Researcher: The target is an LSM domain-containing protein from a marine sediment metagenome, possibly just one domain of it, and the binder is an antibody Fv.

Target: MLLHKGEVWIITGRKGRLTVKLLHDVDTYENMFFDAELVAGTPHHMSIIHDEILIGDIMTFRVSLTTFVRRSND

Starting design: VH: QVQLVQSGGEVKKPGASVKVSCKASGYTLAIHSMSWVRQAPGQGLEWMGWINAKKGETKYAQKVQGRVSMTIDTHTSTANMELRSLRSDDTAVYYCAKISRDYTDWFLVVGSDVWGQGTTVTVSS VL: DVVMTQSPLSLPVTLGQPASISCRSSQSLVNSDGFNLLSWFQQRPGQSPRRLIYKGSSRYSGVPDRFSGSGSGTDFTLKISRVEAEDVGVYYCMQILTDSLTFGGGTKVEIK

A model of the two together, with the target as the first chain:
């Protein structure tokens, strides 16, 4: 599946559901990772330094652990 | 809309203490970490430490260990850094910064940070 | 602690010409997924640092494409393809691989 830079997607993985904006084109068959900006969602993650992420954070996701649920409404 | 606003500049004598405040808005400080970084005149950035507000844990850079205390006041959404036993080489601009660094098997957060405007602390006799 | 070494310390450059800044780390900044956990910041005179590059080579949104990052492992480079007057300032690399966040010493870019 080919996804395009700037598209806003609802994604799920491990223990989270996030709304993200793609920072580049993503080919889910060829790319192992993709970069996106967090638009919405509150994934909880345990880290000594960074317990929570913020809207606007730049994140790198593992494609194989990501389900692209649907594009967010414009 | 994430914003860090710091307290005003201060002039101190050697041996005194200073407390720099950093008020956070647009997010919940009580469940996030805060880093402190300083910059002496004409010099580079020096990390001083971080506080993990959720766990109440701190880590300090070795150069300031024993003289620094970092705290979070959740009622006022304010991070505080106190530096004691001031010396002339503590003259610097002090920054608070939210530096996002998180890692899971699903994602990595490496790309976001927010800095306060800086607080000038001058230590002179 | 990871030691970060930048060169040159001062870089006078002619307006419109390229600039190149080096950052070297005392250990590899590659994590288990193969990412270089190295960021670049710009600090204009009298301002707080502002983000430029993450993961060694990726630009933040709003950063002009004349800025590019390259390198891997222990050796990294920030390039400005055509220096503009607004690019004057000090540039820092920072590693985020370890809990003790460490910065390079900075490179001052000046128009000559």
């Amino acid at each position: 599946m080919l996804l395009h830079k700037g598209e806003v997607w609802i994604i799920t993985g491990r223990k989270g559901r996030l709304t993200v904006k793609l920072l580049h084109d993503v080919d889910t068959y060829e790319n192992m990772f993709f970069d996106a900006e967090l638009v919405a969602g509150t994934p909880h993650h345990m880290s000594i330094i960074h317990d929570e992420i913020l809207i606007g954070d730049i994140m790198t996701f593992r494609v194989s652990l990501t389900t692209f649920v649907r594009r967010s409404n414009d | 809309q994430v914003q860090l606003v710091q307290s005003g500049g201060e002039v101190k004598k050697p041996g005194a203490s200073v407390k720099v405040s950093c008020k956070a808005s647009g997010y919940t400080l009580a469940i996030h970490s805060m880093s402190w970084v300083r910059q002496a005149p004409g010099q580079g950035l020096e990390w001083m430490g971080w506080i993990n507000a959720k766990k109440g844990e701190t880590k300090y850079a070795q150069k300031v260990q024993g003289r620094v205390s970092m705290t979070i006041d959740t009622h006022t959404s304010t991070a505080n850094m106190e530096l004691r036993s001031l010396r002339s080489d503590d003259t610097a601009v002090y920054y608070c910064a939210k530096i996002s660094r998180d890692y899971t098997d699903w994602f990595l957060v490496v790309g976001s940070d927010v800095w306060g405007q800086g607080t000038t602390v001058t230590v002179s006799s | 602690d990871v030691v970060m070494t930048q060169s040159p310390l001062s870089l006078p450059v002619t307006l419109g010409q390229p600039a190149s800044i080096s950052c070297r780390s005392s250990q590899s900044l590659v994590n288990s997924d193969g990412f270089n956990l190295l960021s670049w910041f710009q600090q204009r005179p009298g301002q707080s640092p502002r983000r430029l590059i993450y993961k060694g080579s990726s630009r933040y949104s709003g950063v002009p494409d004349r800025f590019s990052g390259s390198g891997s492992g222990t050796d990294f480079t920030l390039k400005i393809s055509r220096v503009e007057a607004e690019d004057v300032g000090v540039y820092y690399c920072m590693q985020i691989l370890t809990d003790s966040l460490t910065f390079g010493g900075g490179t001052k870019v000046e128009i000559k």

How does the antibody sit?

Modeller: Every structure and outcome here is a computed prediction, with no binding measurements behind it. Numbering is sequential along each chain, and binder residues are marked VH or VL.

CDR-H3 lies along the target strand running from Asp57 to Arg62, hydrogen bonding backbone to backbone. VH Trp106 nestles among target residues including Ile11, Leu18, Phe61 and Leu65, while VH Asp105 pairs with target Arg14. CDR-H1 and CDR-H2 meet the target loop carrying Asp51, Glu52 and Leu54. VL covers target Phe33, Asp35, Ile58, Thr60 and Arg62.

Researcher: What does VH p.Lys54Ser do in CDR-H2?

Modeller: It is expected to hurt badly. Lysine lies against target Asp51, and serine hydrogen bonds to it instead. That bond is probably a poor substitute for a long, positive side chain beside an acidic loop.

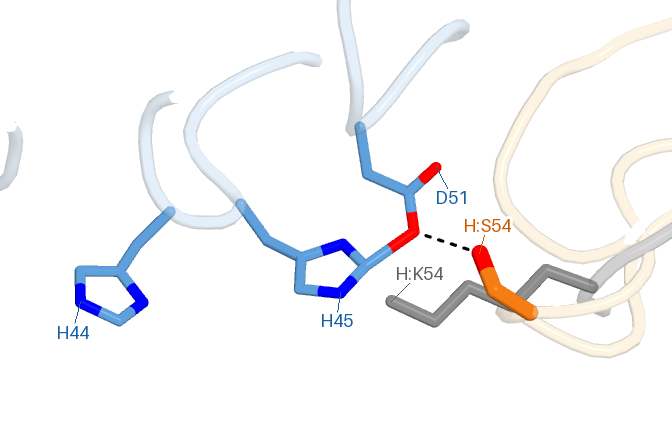
VH p.Lys54Ser near target His44, His45 and Asp51, with the old side chain gray, the new one orange and target residues blue. Only one of the repeated predictions is pictured each time, with dashes for its possible hydrogen bonds; the discussion ignores those that don't recur across predictions.

Researcher: And VL p.Tyr54Val, in the framework?

Modeller: This too is expected to hurt greatly. Tyrosine hydrogen bonds to target Asp35 and rests on Ile58. The variant has no reliable predicted pose, so I can only infer that valine is too short to replace the ring.

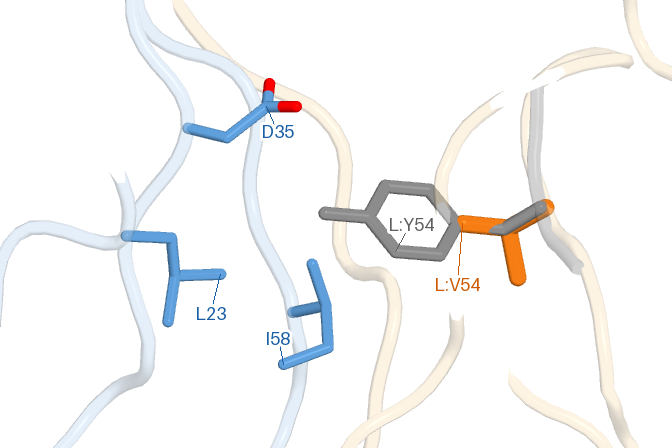
VL p.Tyr54Val overlaid on the parent's pose, with target Leu23, Asp35 and Ile58.

Researcher: What about VH p.Leu108Met in CDR-H3?

Modeller: That mutation is expected to help, and the variant becomes the parent sequence. The backbone bond to target Thr60 survives, and methionine adds side-chain packing there, perhaps because it is longer and more flexible than leucine. Nearby, contact with target Met59 passes from VH Val109 to VH Val110. VH Lys98 gains a bond to the backbone of target Glu52, while VH Ser100 loses its bond to target Asp57.

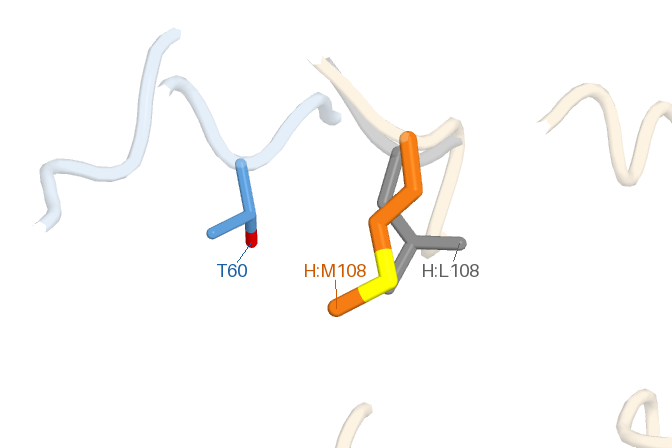
VH p.Leu108Met beside target Thr60.

Researcher: How does VH p.Asn52Asp fare in CDR-H2?

Modeller: The prediction is that it hurts severely. Asparagine only grazes target Glu52, and aspartate holds no stable contact. VH Lys98 also loses its new bond. A negative charge facing the target's acidic loop is a plausible cause.

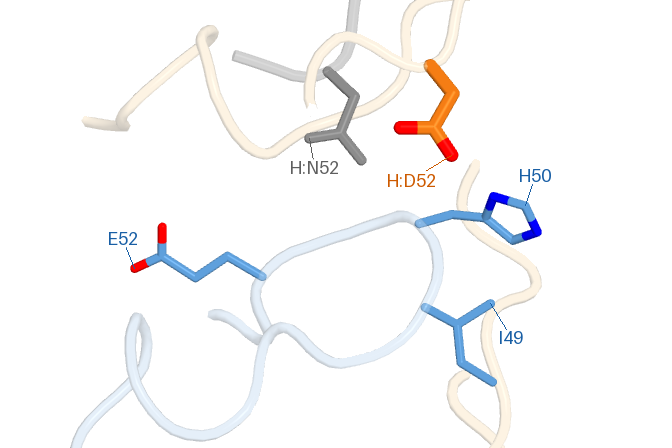
VH p.Asn52Asp with target Ile49, His50 and Glu52.

Researcher: What happens with VH p.Ser112Thr in CDR-H3?

Modeller: It is expected to hurt. Serine hydrogen bonds to target Asp57, whereas threonine makes no lasting contact despite also having a hydroxyl. There may be little room for its extra methyl group.

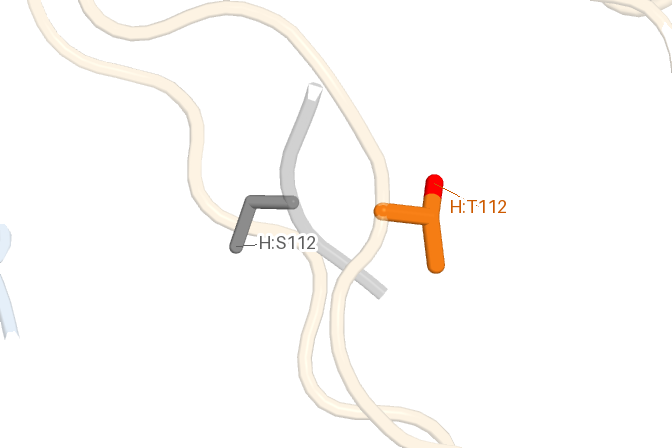
VH p.Ser112Thr, with the parent overlaid on the variant's pose and no target residue near enough to draw.

Researcher: And VH p.Met108Gly?

Modeller: Expect it to hurt a great deal. Methionine provides both packing and a backbone bond at target Thr60, and with glycine no dependable pose emerges. Removing the side chain presumably sacrifices the packing and loosens a stretch that must line up with the target strand.

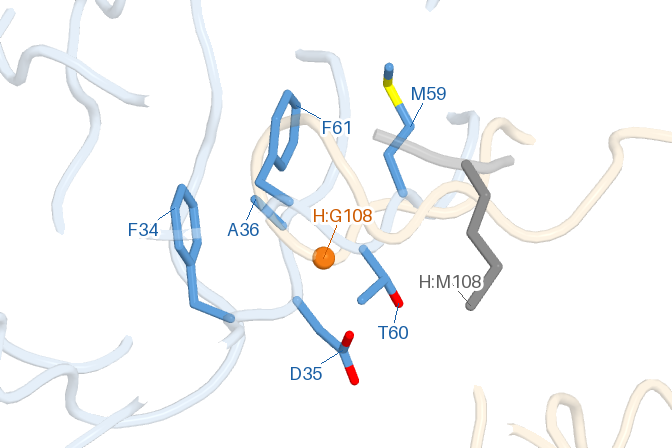
VH p.Met108Gly overlaid on the parent's pose, with target Phe34, Asp35, Ala36, Met59, Thr60 and Phe61.

Researcher: What does VL p.Tyr54Gln do?

Modeller: It is expected to hurt heavily. Glutamine can form hydrogen bonds, yet it keeps neither of tyrosine's contacts with target Asp35 and Ile58. The antibody shifts, making some new contacts but losing the salt bridge from VH Lys54 to target Asp51. Polarity alone seems unable to replace the ring.

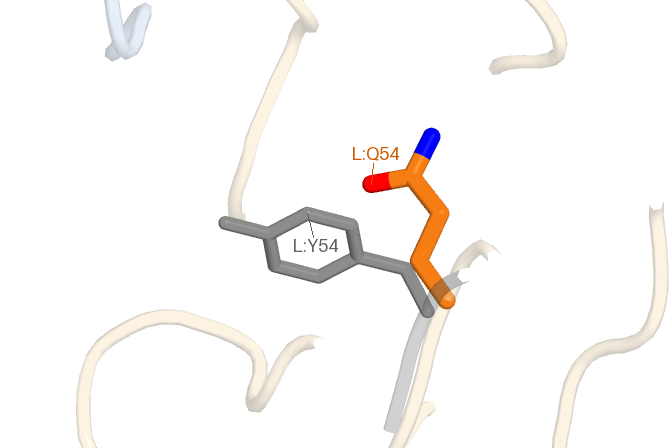
VL p.Tyr54Gln, with the parent overlaid on the variant's pose and no target residue near enough to draw.

Researcher: How about VL p.Asp33Tyr in CDR-L1?

Modeller: This variant is expected to hurt. Aspartate sits against target Phe33 and forms a salt bridge with Arg62, while tyrosine merely brushes both. The site appears to suit a compact acid better than a bulky, neutral ring.

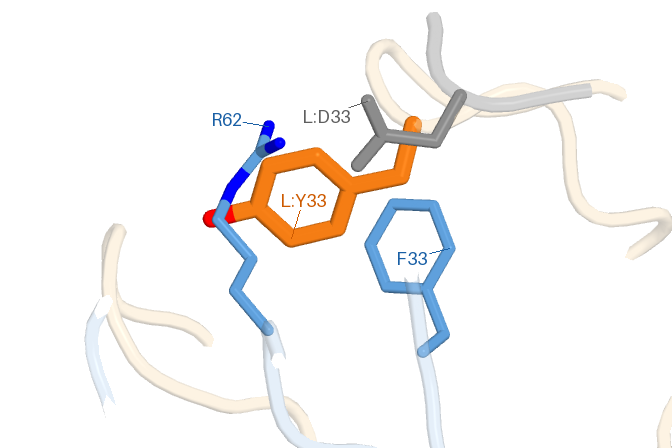
VL p.Asp33Tyr with target Phe33 and Arg62.

Researcher: And VH p.Ile31Val in CDR-H1?

Modeller: It is expected to make little difference, and the parent sequence stays. Either side chain only skims target Asp51 and Glu52, so trimming one carbon probably removes little of use.

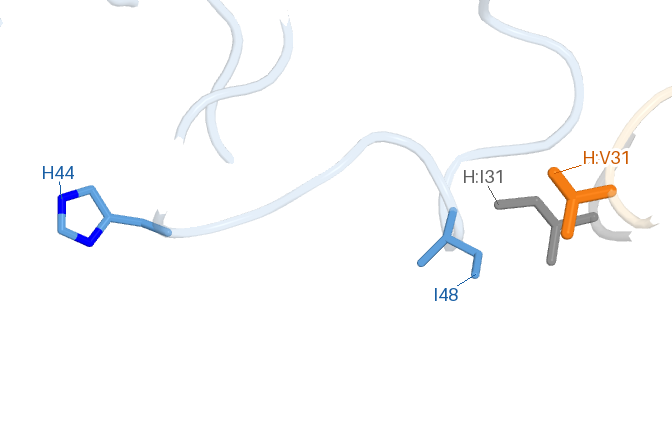
VH p.Ile31Val near target His44 and Ile48.

Researcher: What comes of VH p.Asp102Tyr in CDR-H3?

Modeller: It is expected to help, so it joins VH Met108 in the parent sequence. Aspartate lies against target Glu52, placing like charges together. Tyrosine keeps that contact and also reaches target His50. Relief of repulsion and broader packing could both contribute, although VH Thr104 and VH Trp106 lose touch with target Lys15.

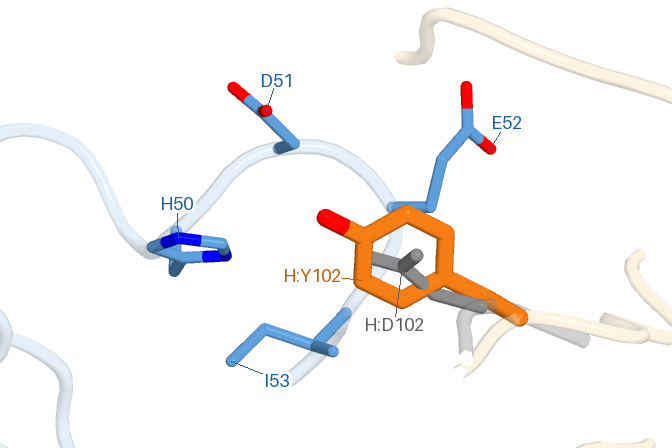
VH p.Asp102Tyr with target His50, Asp51, Glu52 and Ile53.

Researcher: What about VH p.Trp106Tyr, further along that loop?

Modeller: The model expects it to hurt sharply. Tyrosine retains the backbone bond to target Arg62 and the contact with Leu65, and it touches Lys15. But it gives up tryptophan's packing on target Ile11, Thr12, Gly13, Gly16, Leu18 and Phe61, along with the hydrogen bond to Thr66. The smaller ring apparently cannot fill this largely hydrophobic pocket.

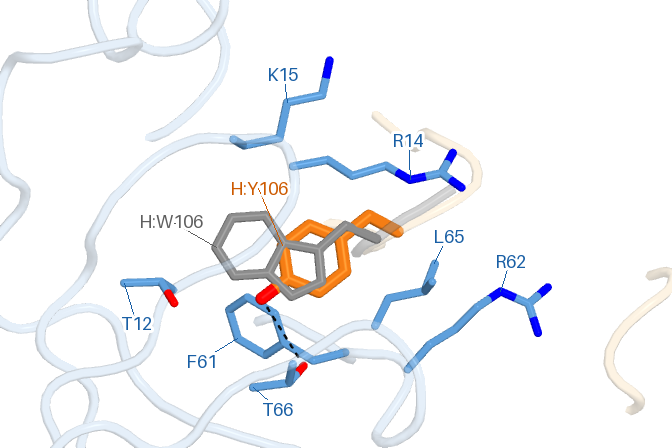
VH p.Trp106Tyr with target Thr12, Arg14, Lys15, Phe61, Arg62, Leu65 and Thr66.

Researcher: How does VL p.Asp33Glu compare?

Modeller: It is expected to hurt greatly. Glutamate keeps both the packing on target Phe33 and the salt bridge to Arg62, though VH Tyr102 slips off target His50. The extra length may strain the fit, but the contacts do not account for so large a drop.

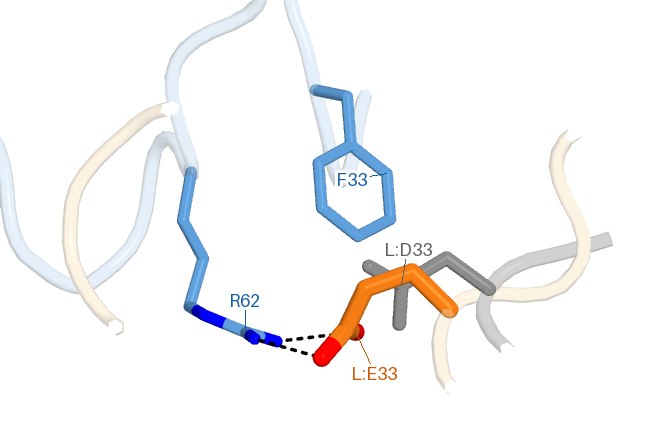
VL p.Asp33Glu with target Phe33 and Arg62.

Researcher: And VH p.Val110Met in CDR-H3?

Modeller: That is expected to hurt badly. The backbone bond to target Ile58 remains, but valine's packing on Ile58 and Met59 disappears. VH Ser112 now bonds to target Asp57 through its backbone instead of its side chain, and VH Tyr102 leaves target His50. A short, branched residue probably fits better against this strand.

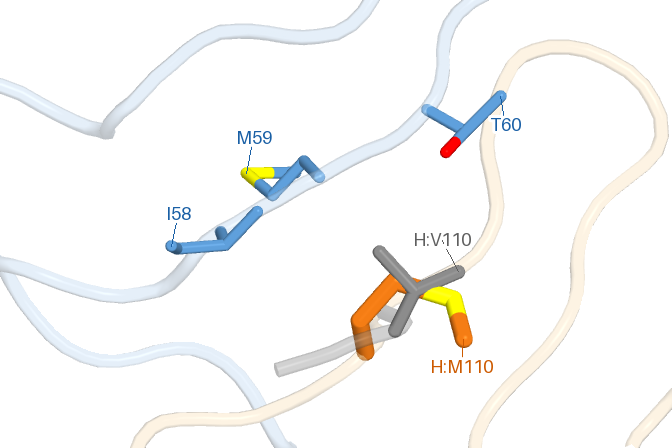
VH p.Val110Met with target Ile58, Met59 and Thr60.

Researcher: What does VL p.Tyr54Asn do?

Modeller: It is expected to hurt severely. In this parent sequence tyrosine rests on target Ile58, and asparagine finds no consistent partner. VH Tyr102 also loses target His50 and Glu52, and VL Asp33 loses target Phe33. Together with valine and glutamine, this suggests that the ring steadies the whole pose.

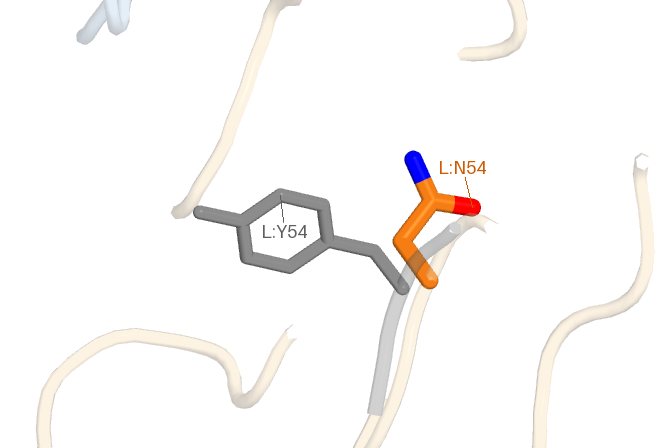
VL p.Tyr54Asn, with the parent overlaid on the variant's pose and no target residue near enough to draw.

Researcher: What about VH p.Ser33Ala in CDR-H1?

Modeller: The mutation is expected to hurt. Serine hydrogen bonds to target Glu52, while alanine only grazes Asp51. Since the two side chains differ by just a hydroxyl, that bond is the likely reason.

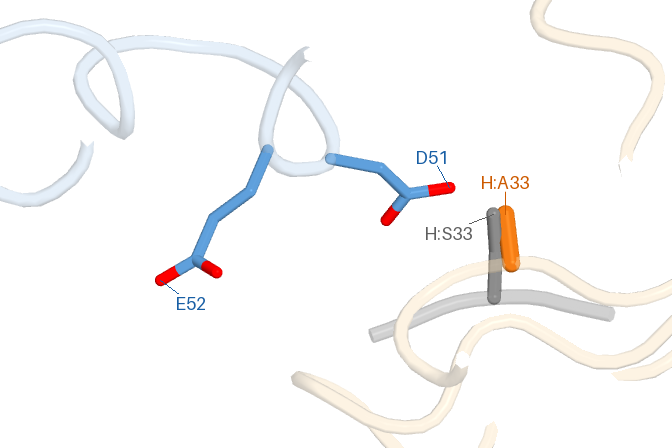
VH p.Ser33Ala with target Asp51 and Glu52.

Researcher: And VH p.Ser112Arg?

Modeller: Expect this one to hurt as well. Serine's hydrogen bond and packing at target Asp57 give way to faint contact with Gly56 and Asp57, and VH Tyr102 loses target His50. Arginine forms no salt bridge despite its complementary charge, perhaps because it is too long for the space.

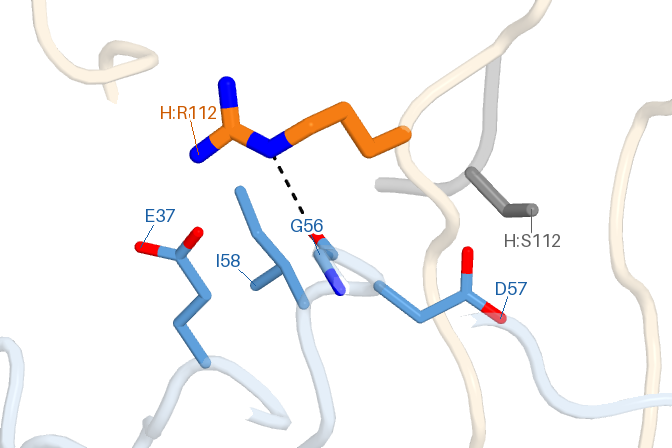
VH p.Ser112Arg with target Glu37, Gly56, Asp57 and Ile58.

Researcher: How does VH p.Val109Ala fare in CDR-H3?

Modeller: It is expected to hurt. Valine presses against target Asp57, whereas alanine makes only glancing contact with Ile53, Ile58 and Met59. VH Val110 also comes off target Met59, so valine's bulk may help seat its neighbour.

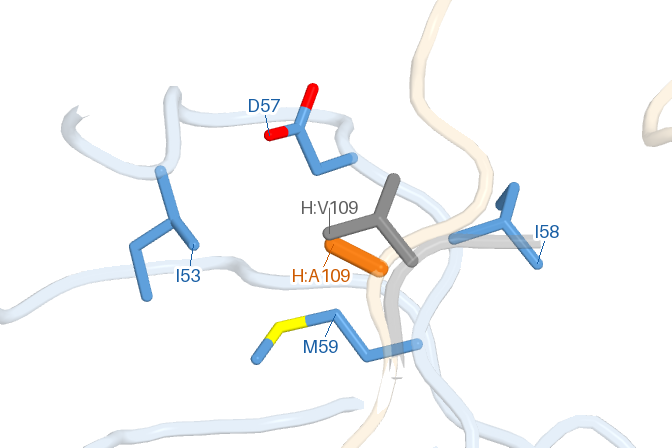
VH p.Val109Ala with target Ile53, Asp57, Ile58 and Met59.

Researcher: And VH p.Ser112Asn?

Modeller: The prediction is that it hurts a great deal. Asparagine still hydrogen bonds to target Asp57 and packs there, adding contact with Gly56. However, VH Gly111 loses its backbone bond to target Ile58. Threonine, arginine and asparagine are all larger than serine, which suggests that size limits this position even when the side-chain bond survives.

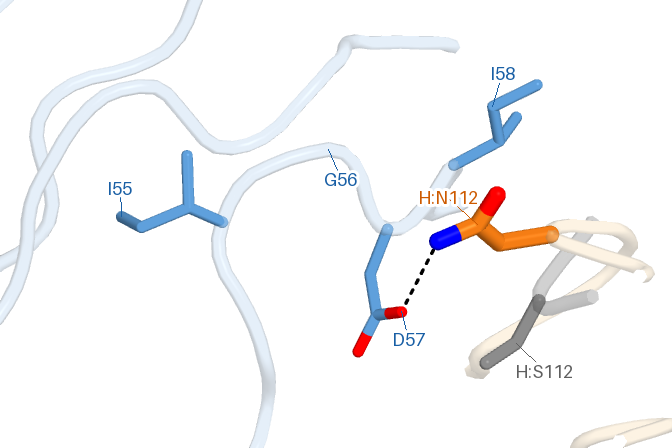
VH p.Ser112Asn with target Ile55, Gly56, Asp57 and Ile58.

Researcher: Which design comes out best overall?

Modeller: The one carrying VH p.Leu108Met + p.Asp102Tyr. It is expected to improve on the start, and its interface is predicted with confidence.

Final design: VH: QVQLVQSGGEVKKPGASVKVSCKASGYTLAIHSMSWVRQAPGQGLEWMGWINAKKGETKYAQKVQGRVSMTIDTHTSTANMELRSLRSDDTAVYYCAKISRYYTDWFMVVGSDVWGQGTTVTVSS VL: DVVMTQSPLSLPVTLGQPASISCRSSQSLVNSDGFNLLSWFQQRPGQSPRRLIYKGSSRYSGVPDRFSGSGSGTDFTLKISRVEAEDVGVYYCMQILTDSLTFGGGTKVEIK

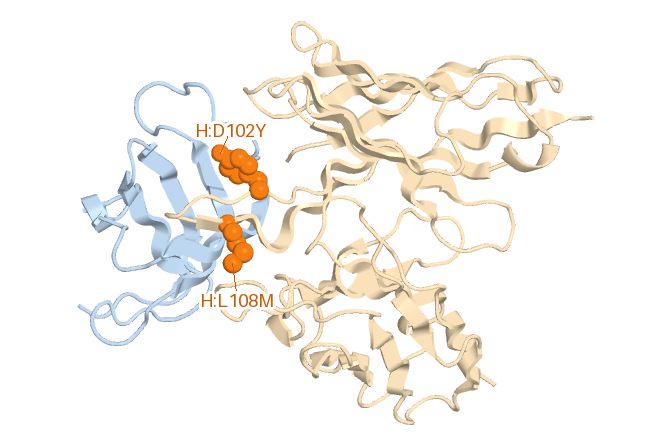
The whole final complex, with the target pale blue, the binder pale orange and the side chains that differ from the start as orange spheres.

Researcher: So what does this target want from a binder?

Modeller: The predictions favor a CDR-H3 that pairs its backbone with target Ile58, Thr60 and Arg62, with side chains sized to fit. That means tryptophan at VH 106 for the pocket, methionine at VH 108 over target Thr60, valines at VH 109 and 110, and a small serine at VH 112 beside target Asp57.

Around the target's acidic Asp51 and Glu52, they favor positive or neutral partners: lysine at VH 54, the hydrogen-bonding side chains of VH Ser33 and VH Asn52, and tyrosine at VH 102, which also reaches target His50. VH 31 accepts isoleucine or valine. On the other chain, they favor tyrosine at VL 54 against target Ile58, and aspartate specifically at VL 33 for target Arg62.

They argue against acids facing the acidic loop, smaller replacements for VH Trp106 or VL Tyr54, glycine at VH 108, and extra bulk at VH 110, VH 112 or VL 33. Even a swap that keeps a hydrogen bond or salt bridge can be expected to hurt here.